The surface this nanobody covers on its target, a DUF3144 domain-containing protein from Legionella, is formed mainly by two helical stretches, where hydrophobic side chains lie among polar and charged ones. All structures and changes in binding described here are computed, and none is a laboratory measurement.

Target sequence: MNATQNDALTAEEYTKAMNFVGQNLLSALQKSVEQLPNPLRSRQLVAQALSAFLTNTIYKQYPDNQDACEYMLDEITKLVKAQLKSIPQPQNA

Starting nanobody: QVQLVESGGGSVQAGGSLRLSCAASGVTGLIFIMGWFRQAPGKQREFVAAIQPVLERTYYADSVKGRFTITRDNAKNTMYLQMDSLKPEDTAVYYCNAIIRVGGVNYKAYWGQGTQVTVSS

Co-folded model of the target and the binder:
Amino acid sequence: MNATQNDALTAEEYTKAMNFVGQNLLSALQKSVEQLPNPLRSRQLVAQALSAFLTNTIYKQYPDNQDACEYMLDEITKLVKAQLKSIPQPQNA
Amino acid sequence: QVQLVESGGGSVQAGGSLRLSCAASGVTGLIFIMGWFRQAPGKQREFVAAIQPVLERTYYADSVKGRFTITRDNAKNTMYLQMDSLKPEDTAVYYCNAIIRVGGVNYKAYWGQGTQVTVSS
Repeated sequence: MNATQNDALTAEEYTKAMNFVGQNLLSALQKSVEQLPNPLRSRQLVAQALSAFLTNTIYKQYPDNQDACEYMLDEITKLVKAQLKSIPQPQNA
Repeated sequence: QVQLVESGGGSVQAGGSLRLSCAASGVTGLIFIMGWFRQAPGKQREFVAAIQPVLERTYYADSVKGRFTITRDNAKNTMYLQMDSLKPEDTAVYYCNAIIRVGGVNYKAYWGQGTQVTVSS
């Protein structure tokens, strides 16, 4: 995080950018799955597609650097686990 | 509802120290980042320091590196800013900030009401 000229704007800009990217990714995934025939709309297919997407995204950021790739995967994994634990109990679903 | 409450502000002489606290309550989503911003009279609010609780990473503005230390007590859901070697230019209202997940893939930034820090030469 580089906070130079407009730090209050930096916090709101970071949040807006994060939400923008996240919503576009979710929308793209949903639209892609909706275009599949019903027998192919499975949890396993989605998991496999996400794993391939994540692998490519990580590799392109750290090409030919296996340690950096694994470090980034570990960080993403920590974030995902924390987010899953923060989801409200089933009585809220 | 999310509430951020700052405390620990006050007046000190140059070279002195203060410790600010920010207690978060009403948090139901993941806290992605917590931090401190400050605003001196007639100036724009500027970044001071931040901590990412999950990744255990800290960030500092160049003007405060080596003098300020941000920490977090996960058990109390409280963030601290230790301010050492204070200078008159550190005089400002200090605001606690948190970016918290509010649902799905969305986050929101929350702010406290601020605490005054005054450093006399």

Residues are numbered sequentially along each chain, without an antibody numbering scheme. At the start, the binder's CDR3 lies along target Met18, Asn19, Gly22 and Gln23 and reaches across to Gln83. CDR2 covers target Glu75 to Ala82, while CDR1 meets Tyr14, Ala82 and Gln83. Mutations are always in the binder, and each candidate is compared with the template, the best design up to that point.

The first candidate, Y107L in CDR3, ranks level with the template, which stays. Leucine gives up tyrosine's hydrogen bond to target Gln83 but keeps the contact with Met18 and the backbone hydrogen bond to Asn19. New contacts elsewhere, including with target Tyr14, may offset the loss.

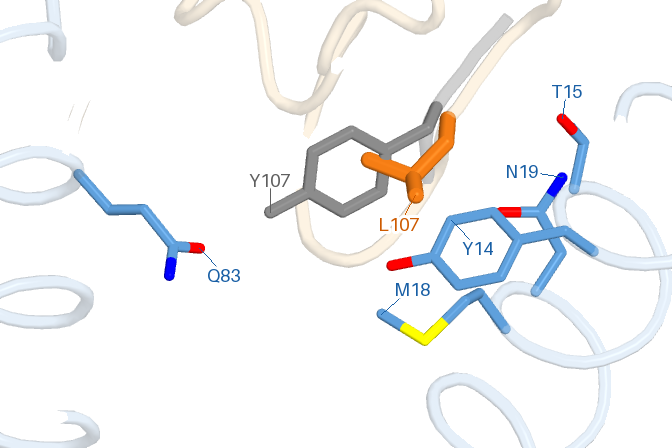
Y107L near target Met18, Asn19 and Gln83, with the old side chain in gray, the new one in orange and target residues in blue. The close-ups each come from a single predicted structure, whose polar contacts are dashed; only those that persist from model to model count as bonds in the text.

R57I with Y107E ranks far lower, and the complex cannot be modelled reliably. Isoleucine cannot form Arg57's salt bridge to target Glu75, and glutamate puts a charge where a ring lay against target Met18. Either could be responsible.

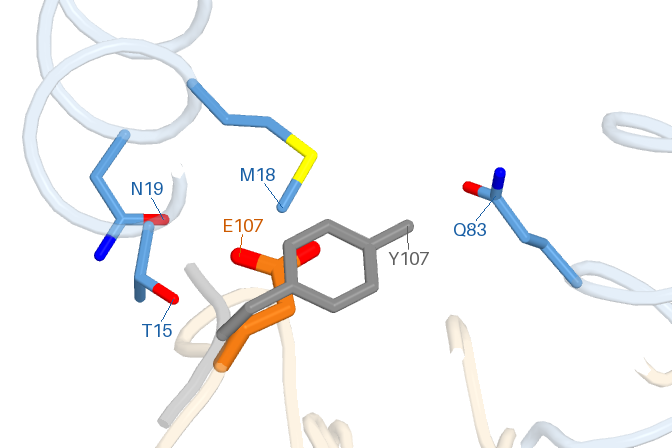
Y107E laid onto the template's pose, near target Met18, Asn19 and Gln83.

L55Y in CDR2 leaves the ranking essentially unchanged and is not kept. Leucine touches target Glu75, Lys78 and Leu79. Tyrosine loses Leu79 but adds a hydrogen bond to the Glu75 backbone, apparently an even trade.

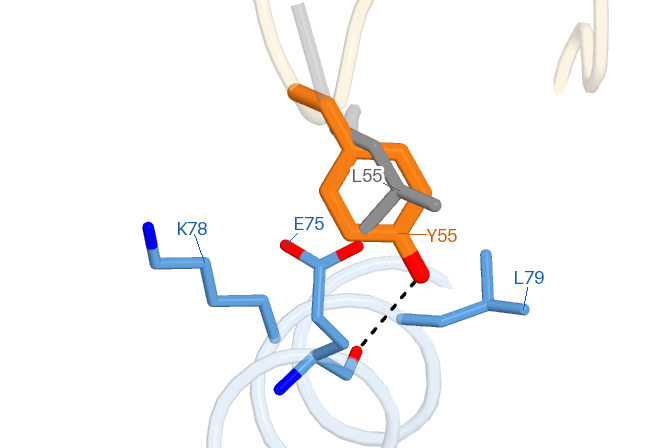
L55Y beside target Glu75, Lys78 and Leu79.

Together, V105Y and N106L in CDR3 rank lower. The tyrosine rests on target Leu26, leaving valine's place against Gly22 and Gln23. Leucine cannot make Asn106's hydrogen bond to Gln23 and only grazes Asn19, so the loop probably sits less snugly on this helix.

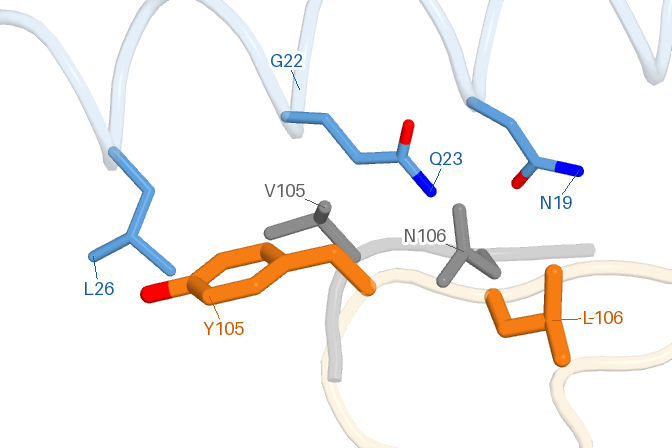
V105Y and N106L near target Asn19, Gly22, Gln23 and Leu26.

Pairing I33R with L55Y ranks far lower and yields no dependable binding arrangement. Since L55Y alone is neutral on this template, suspicion falls on the arginine. Binder Ile33 has no consistent target contact, so a long, charged replacement may disturb the support of CDR1.

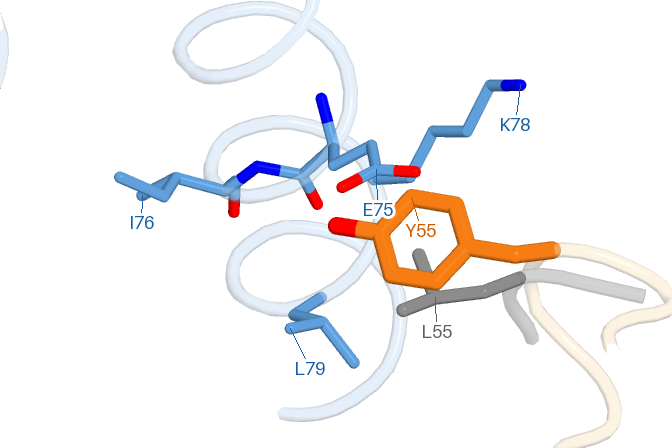
L55Y laid onto the template's pose, near target Glu75, Lys78 and Leu79.

Y59K plus I99F also ranks far lower, with the binder's placement uncertain. Tyr59 makes no lasting contact, while Ile99 sits just at the edge of target Ala11, Tyr14, Thr15 and Met18. A phenyl ring might crowd that space, though the added lysine could also matter.

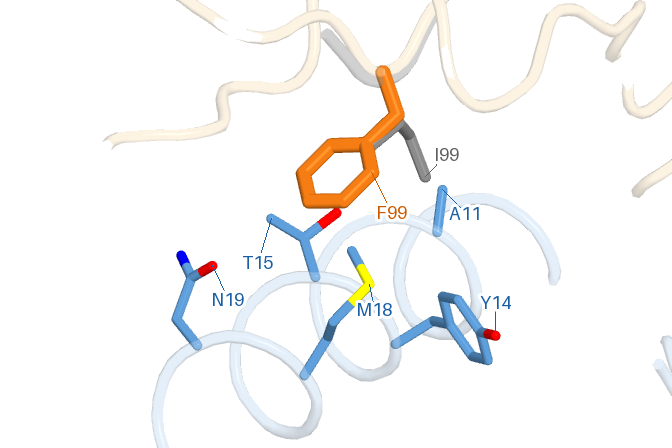
I99F laid onto the template's pose, near target Ala11, Tyr14, Thr15 and Met18.

R101W in CDR3 ranks higher and becomes the template. Arginine offers a hydrogen bond to the backbone of target Gln83, whereas tryptophan lies against Gln83 and Ile87. Covering the end of this helix with a broad, largely nonpolar ring seems to be worth more than the lost bond.

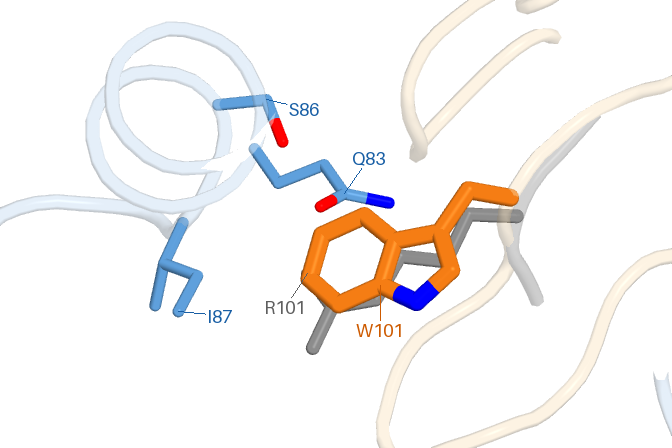
R101W beside target Gln83, Ser86 and Ile87.

With Y59V the ranking holds steady, and the template is unchanged. Neither side chain engages the target consistently, which suggests that this CDR2 position contributes little.

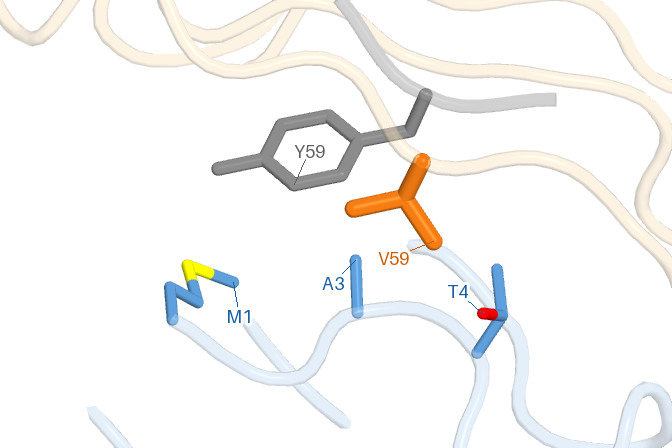
Y59V with target Met1, Ala3 and Thr4.

The candidate carrying V105H and Y107L ranks far lower. Histidine hydrogen-bonds to the backbone of target Gly22 and reaches Leu26, but loses valine's contact with Gln23. Leucine picks up Thr15 and drops the bond to Gln83. Its earlier neutrality casts suspicion on the histidine, although that test used a different template.

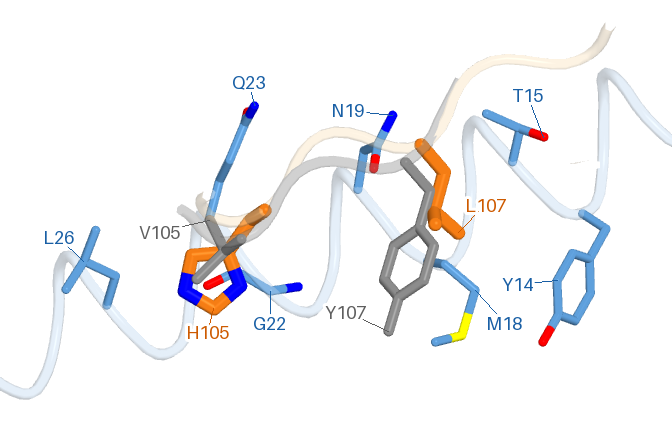
V105H and Y107L near target Thr15, Met18, Gly22, Gln23 and Leu26.

L55E ranks lower. Where leucine sits against target Glu75 and Leu79, glutamate hardly reaches either. A carboxylate is probably a poor neighbour for both the acidic and the hydrophobic side chain.

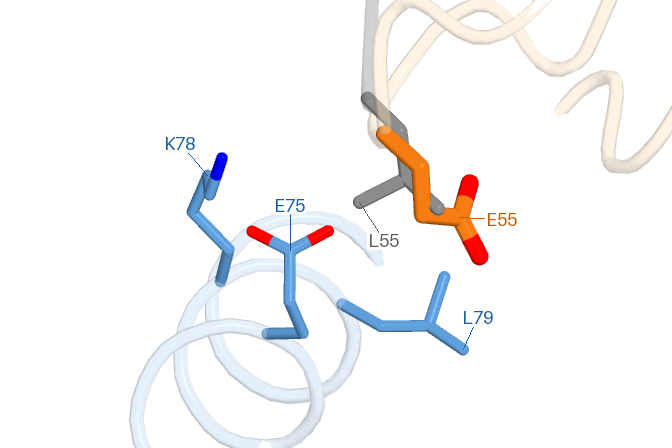
L55E near target Glu75, Lys78 and Leu79.

T28S in CDR1 makes no appreciable difference to the ranking and is left behind. Both residues only skim target Ser86, so removing a methyl group has little to disturb.

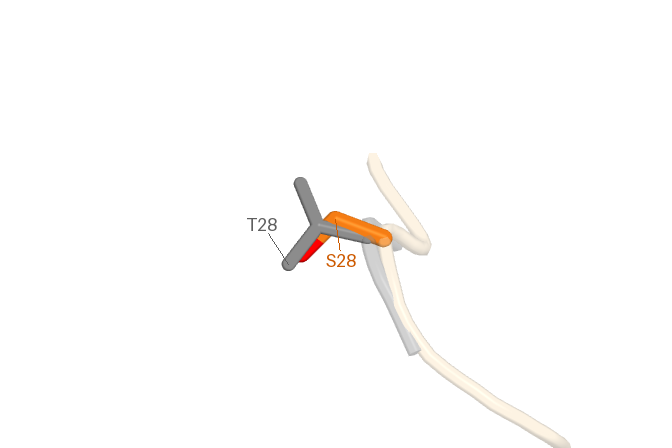
T28S, with no target residue close enough to be drawn.

Combining Y107L with A109H ranks far lower. Leucine again trades the bond to target Gln83 for contact with Thr15. The small Ala109 lies close to target Ala11 and Thr15, whereas histidine rests on Glu12. The ring may fit poorly there, but its effect is not isolated.

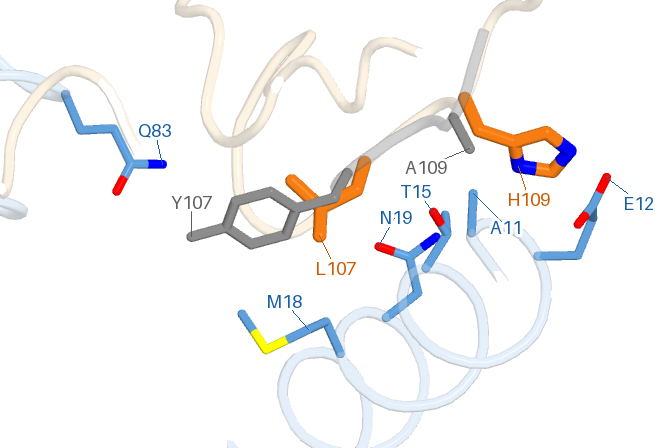
Y107L and A109H near target Ala11, Glu12, Thr15, Met18 and Gln83.

V54F with L55A ranks lower. Valine spans target Lys78, Leu79 and Ala82, while phenylalanine retains only Ala82. Alanine is too short to replace leucine against Glu75 and Leu79. CDR2 thus lets go of Leu79 at both positions, a plausible cause of the drop.

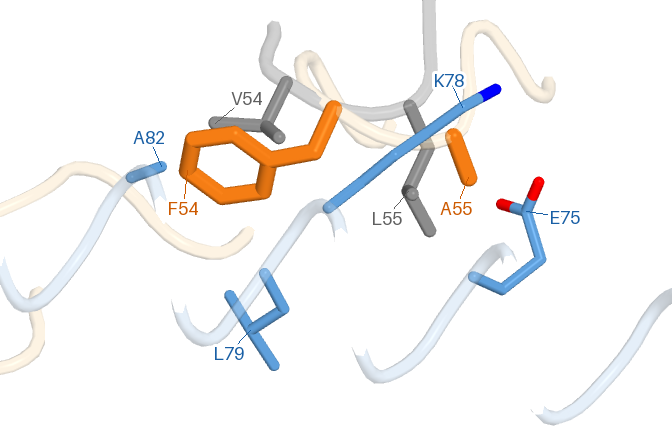
V54F and L55A near target Glu75, Lys78, Leu79 and Ala82.

F32L together with L55Y ranks higher, and both mutations enter the template. In CDR1, Phe32 touches target Leu79, and the more flexible leucine reaches Met18 as well, linking hydrophobic residues from both helices. Tyr55 again exchanges Leu79 for a hydrogen bond to the Glu75 backbone, and here gains Lys78. Its earlier neutral result hints that Leu32 or the pairing matters, but neither mutation is tested alone on this template.

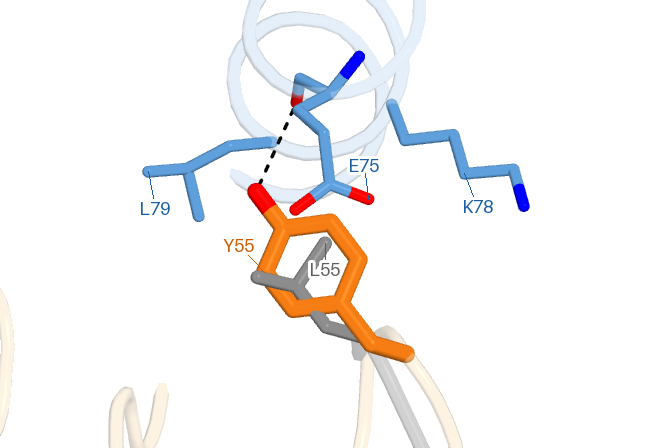
L55Y with target Glu75, Lys78 and Leu79.

For L30F and I99F the ranking is far lower, and no reliable complex emerges. Leu30 sits against target Ala82 and Gln83, and Ile99 against Ala11, so either ring could overfill its space. Both candidates containing Phe99 lose a clear placement, though each has a second mutation.

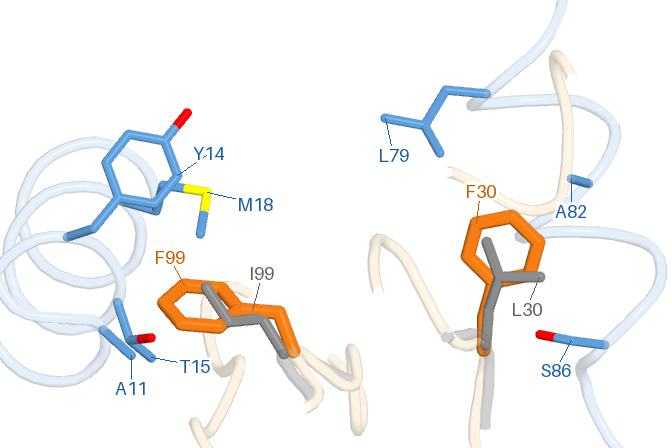
L30F and I99F laid onto the template's pose, near target Ala11, Tyr14, Met18 and Ala82.

V105Y with Y107I ranks far lower. Tyr105 keeps valine's contacts with target Gly22, Gln23 and Leu26, while Ile107 gains Thr15 and loses the bond to Gln83. Binder Leu32 also comes away from Met18 and Leu79, suggesting that the disturbance spreads beyond CDR3.

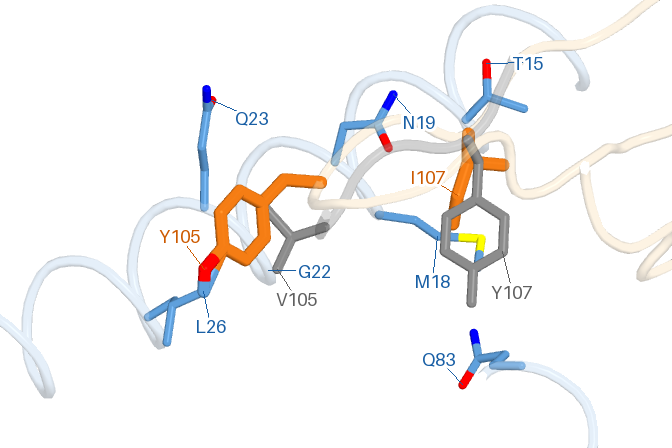
V105Y and Y107I near target Met18, Gly22, Gln23, Leu26 and Gln83.

L30K plus Y55F ranks far lower. Lysine still touches target Ala82 and Gln83, but brings a charge with no evident partner. Phenylalanine stays against Glu75 and Lys78 without the hydroxyl that bonds to the backbone. These modest contact changes do not fully explain the size of the fall.

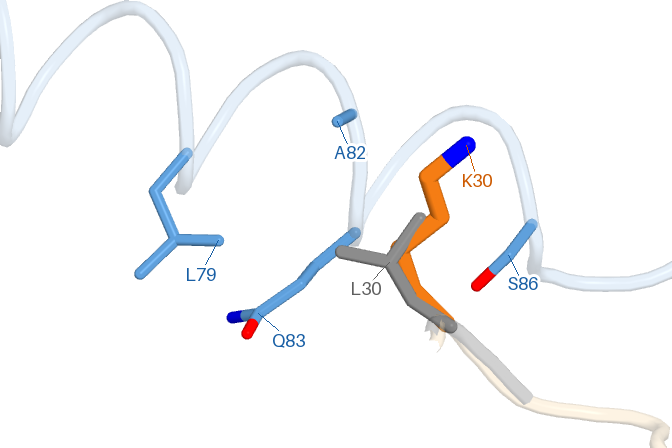
L30K near target Leu79, Ala82, Gln83 and Ser86.

G29L with A109T ranks higher and is carried forward as the template. Gly29 in CDR1 merely brushes target Ser86, whereas leucine lies against Ser86 and Ile87. Thr109 keeps alanine's contact with Ala11, adds Glu12, and hydrogen-bonds to Thr15 and the Ala11 backbone. The mutations extend opposite ends of the interface, and either or both may supply the gain.

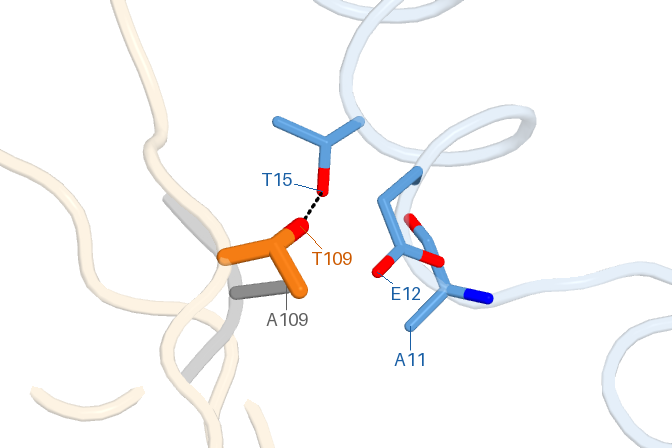
A109T beside target Ala11, Glu12 and Thr15.

R57K combined with V105F ranks far lower. Lysine preserves arginine's salt bridge to target Glu75 and hydrogen bond to Tyr71. Phenylalanine keeps Gly22 and Leu26 but loses Gln23. Binder Asn106 also loses its bond to Gln23, and Leu29 leaves target Ile87. The lost contacts point toward the bulkier residue at 105, without clearing the lysine.

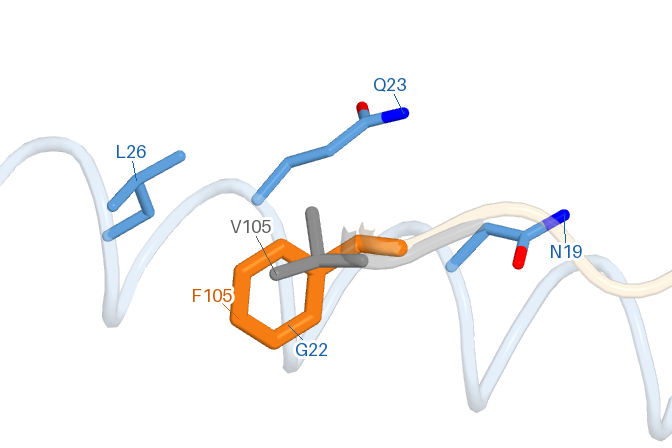
V105F near target Asn19, Gly22, Gln23 and Leu26.

The best design overall carries G29L, F32L, L55Y, R101W and A109T. It ranks far higher than the starting nanobody, and its interface is predicted with confidence.

Final nanobody: QVQLVESGGGSVQAGGSLRLSCAASGVTLLILIMGWFRQAPGKQREFVAAIQPVYERTYYADSVKGRFTITRDNAKNTMYLQMDSLKPEDTAVYYCNAIIWVGGVNYKTYWGQGTQVTVSS

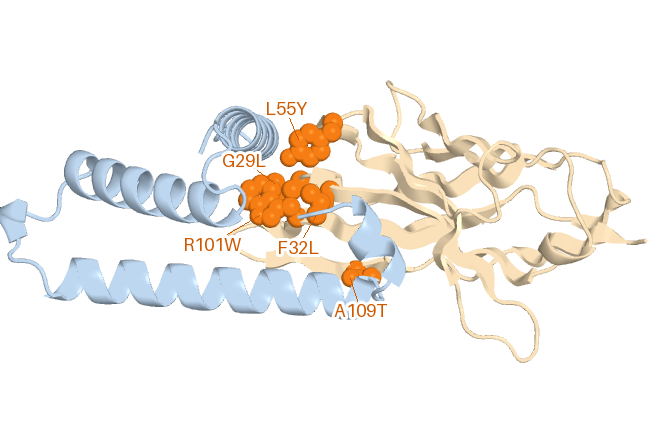
The whole final complex, with the target in pale blue, the binder in pale orange and the side chains that differ from the start as orange spheres.

The predictions favor a binder that spans both helices with well-fitted nonpolar side chains. Leucines at binder positions 29, 30 and 32 cover target Ile87, Ala82, and the Met18 and Leu79 pair, respectively, with Val54 also against Leu79. The clearest single gain is a large aromatic at 101, against target Gln83 and Ile87. Position 55 suits leucine or tyrosine, and Tyr107 covers target Met18, although leucine is tolerated there in the starting design.

Polar groups are favored where they have partners: binder Arg57 with target Tyr71 and Glu75, Asn106 with Gln23, and the small Thr109 with Ala11 and Thr15. Binder positions 28 and 59 look permissive for the substitutions tried. The predictions disfavor an acid at 55 and, less certainly because those mutations come in pairs, charges at 30, 33 or 107 and rings at 30, 54, 99 or 109. Position 105, facing target Gly22, Gln23 and Leu26, appears best left as a compact valine, since every candidate with a ring there ranks lower.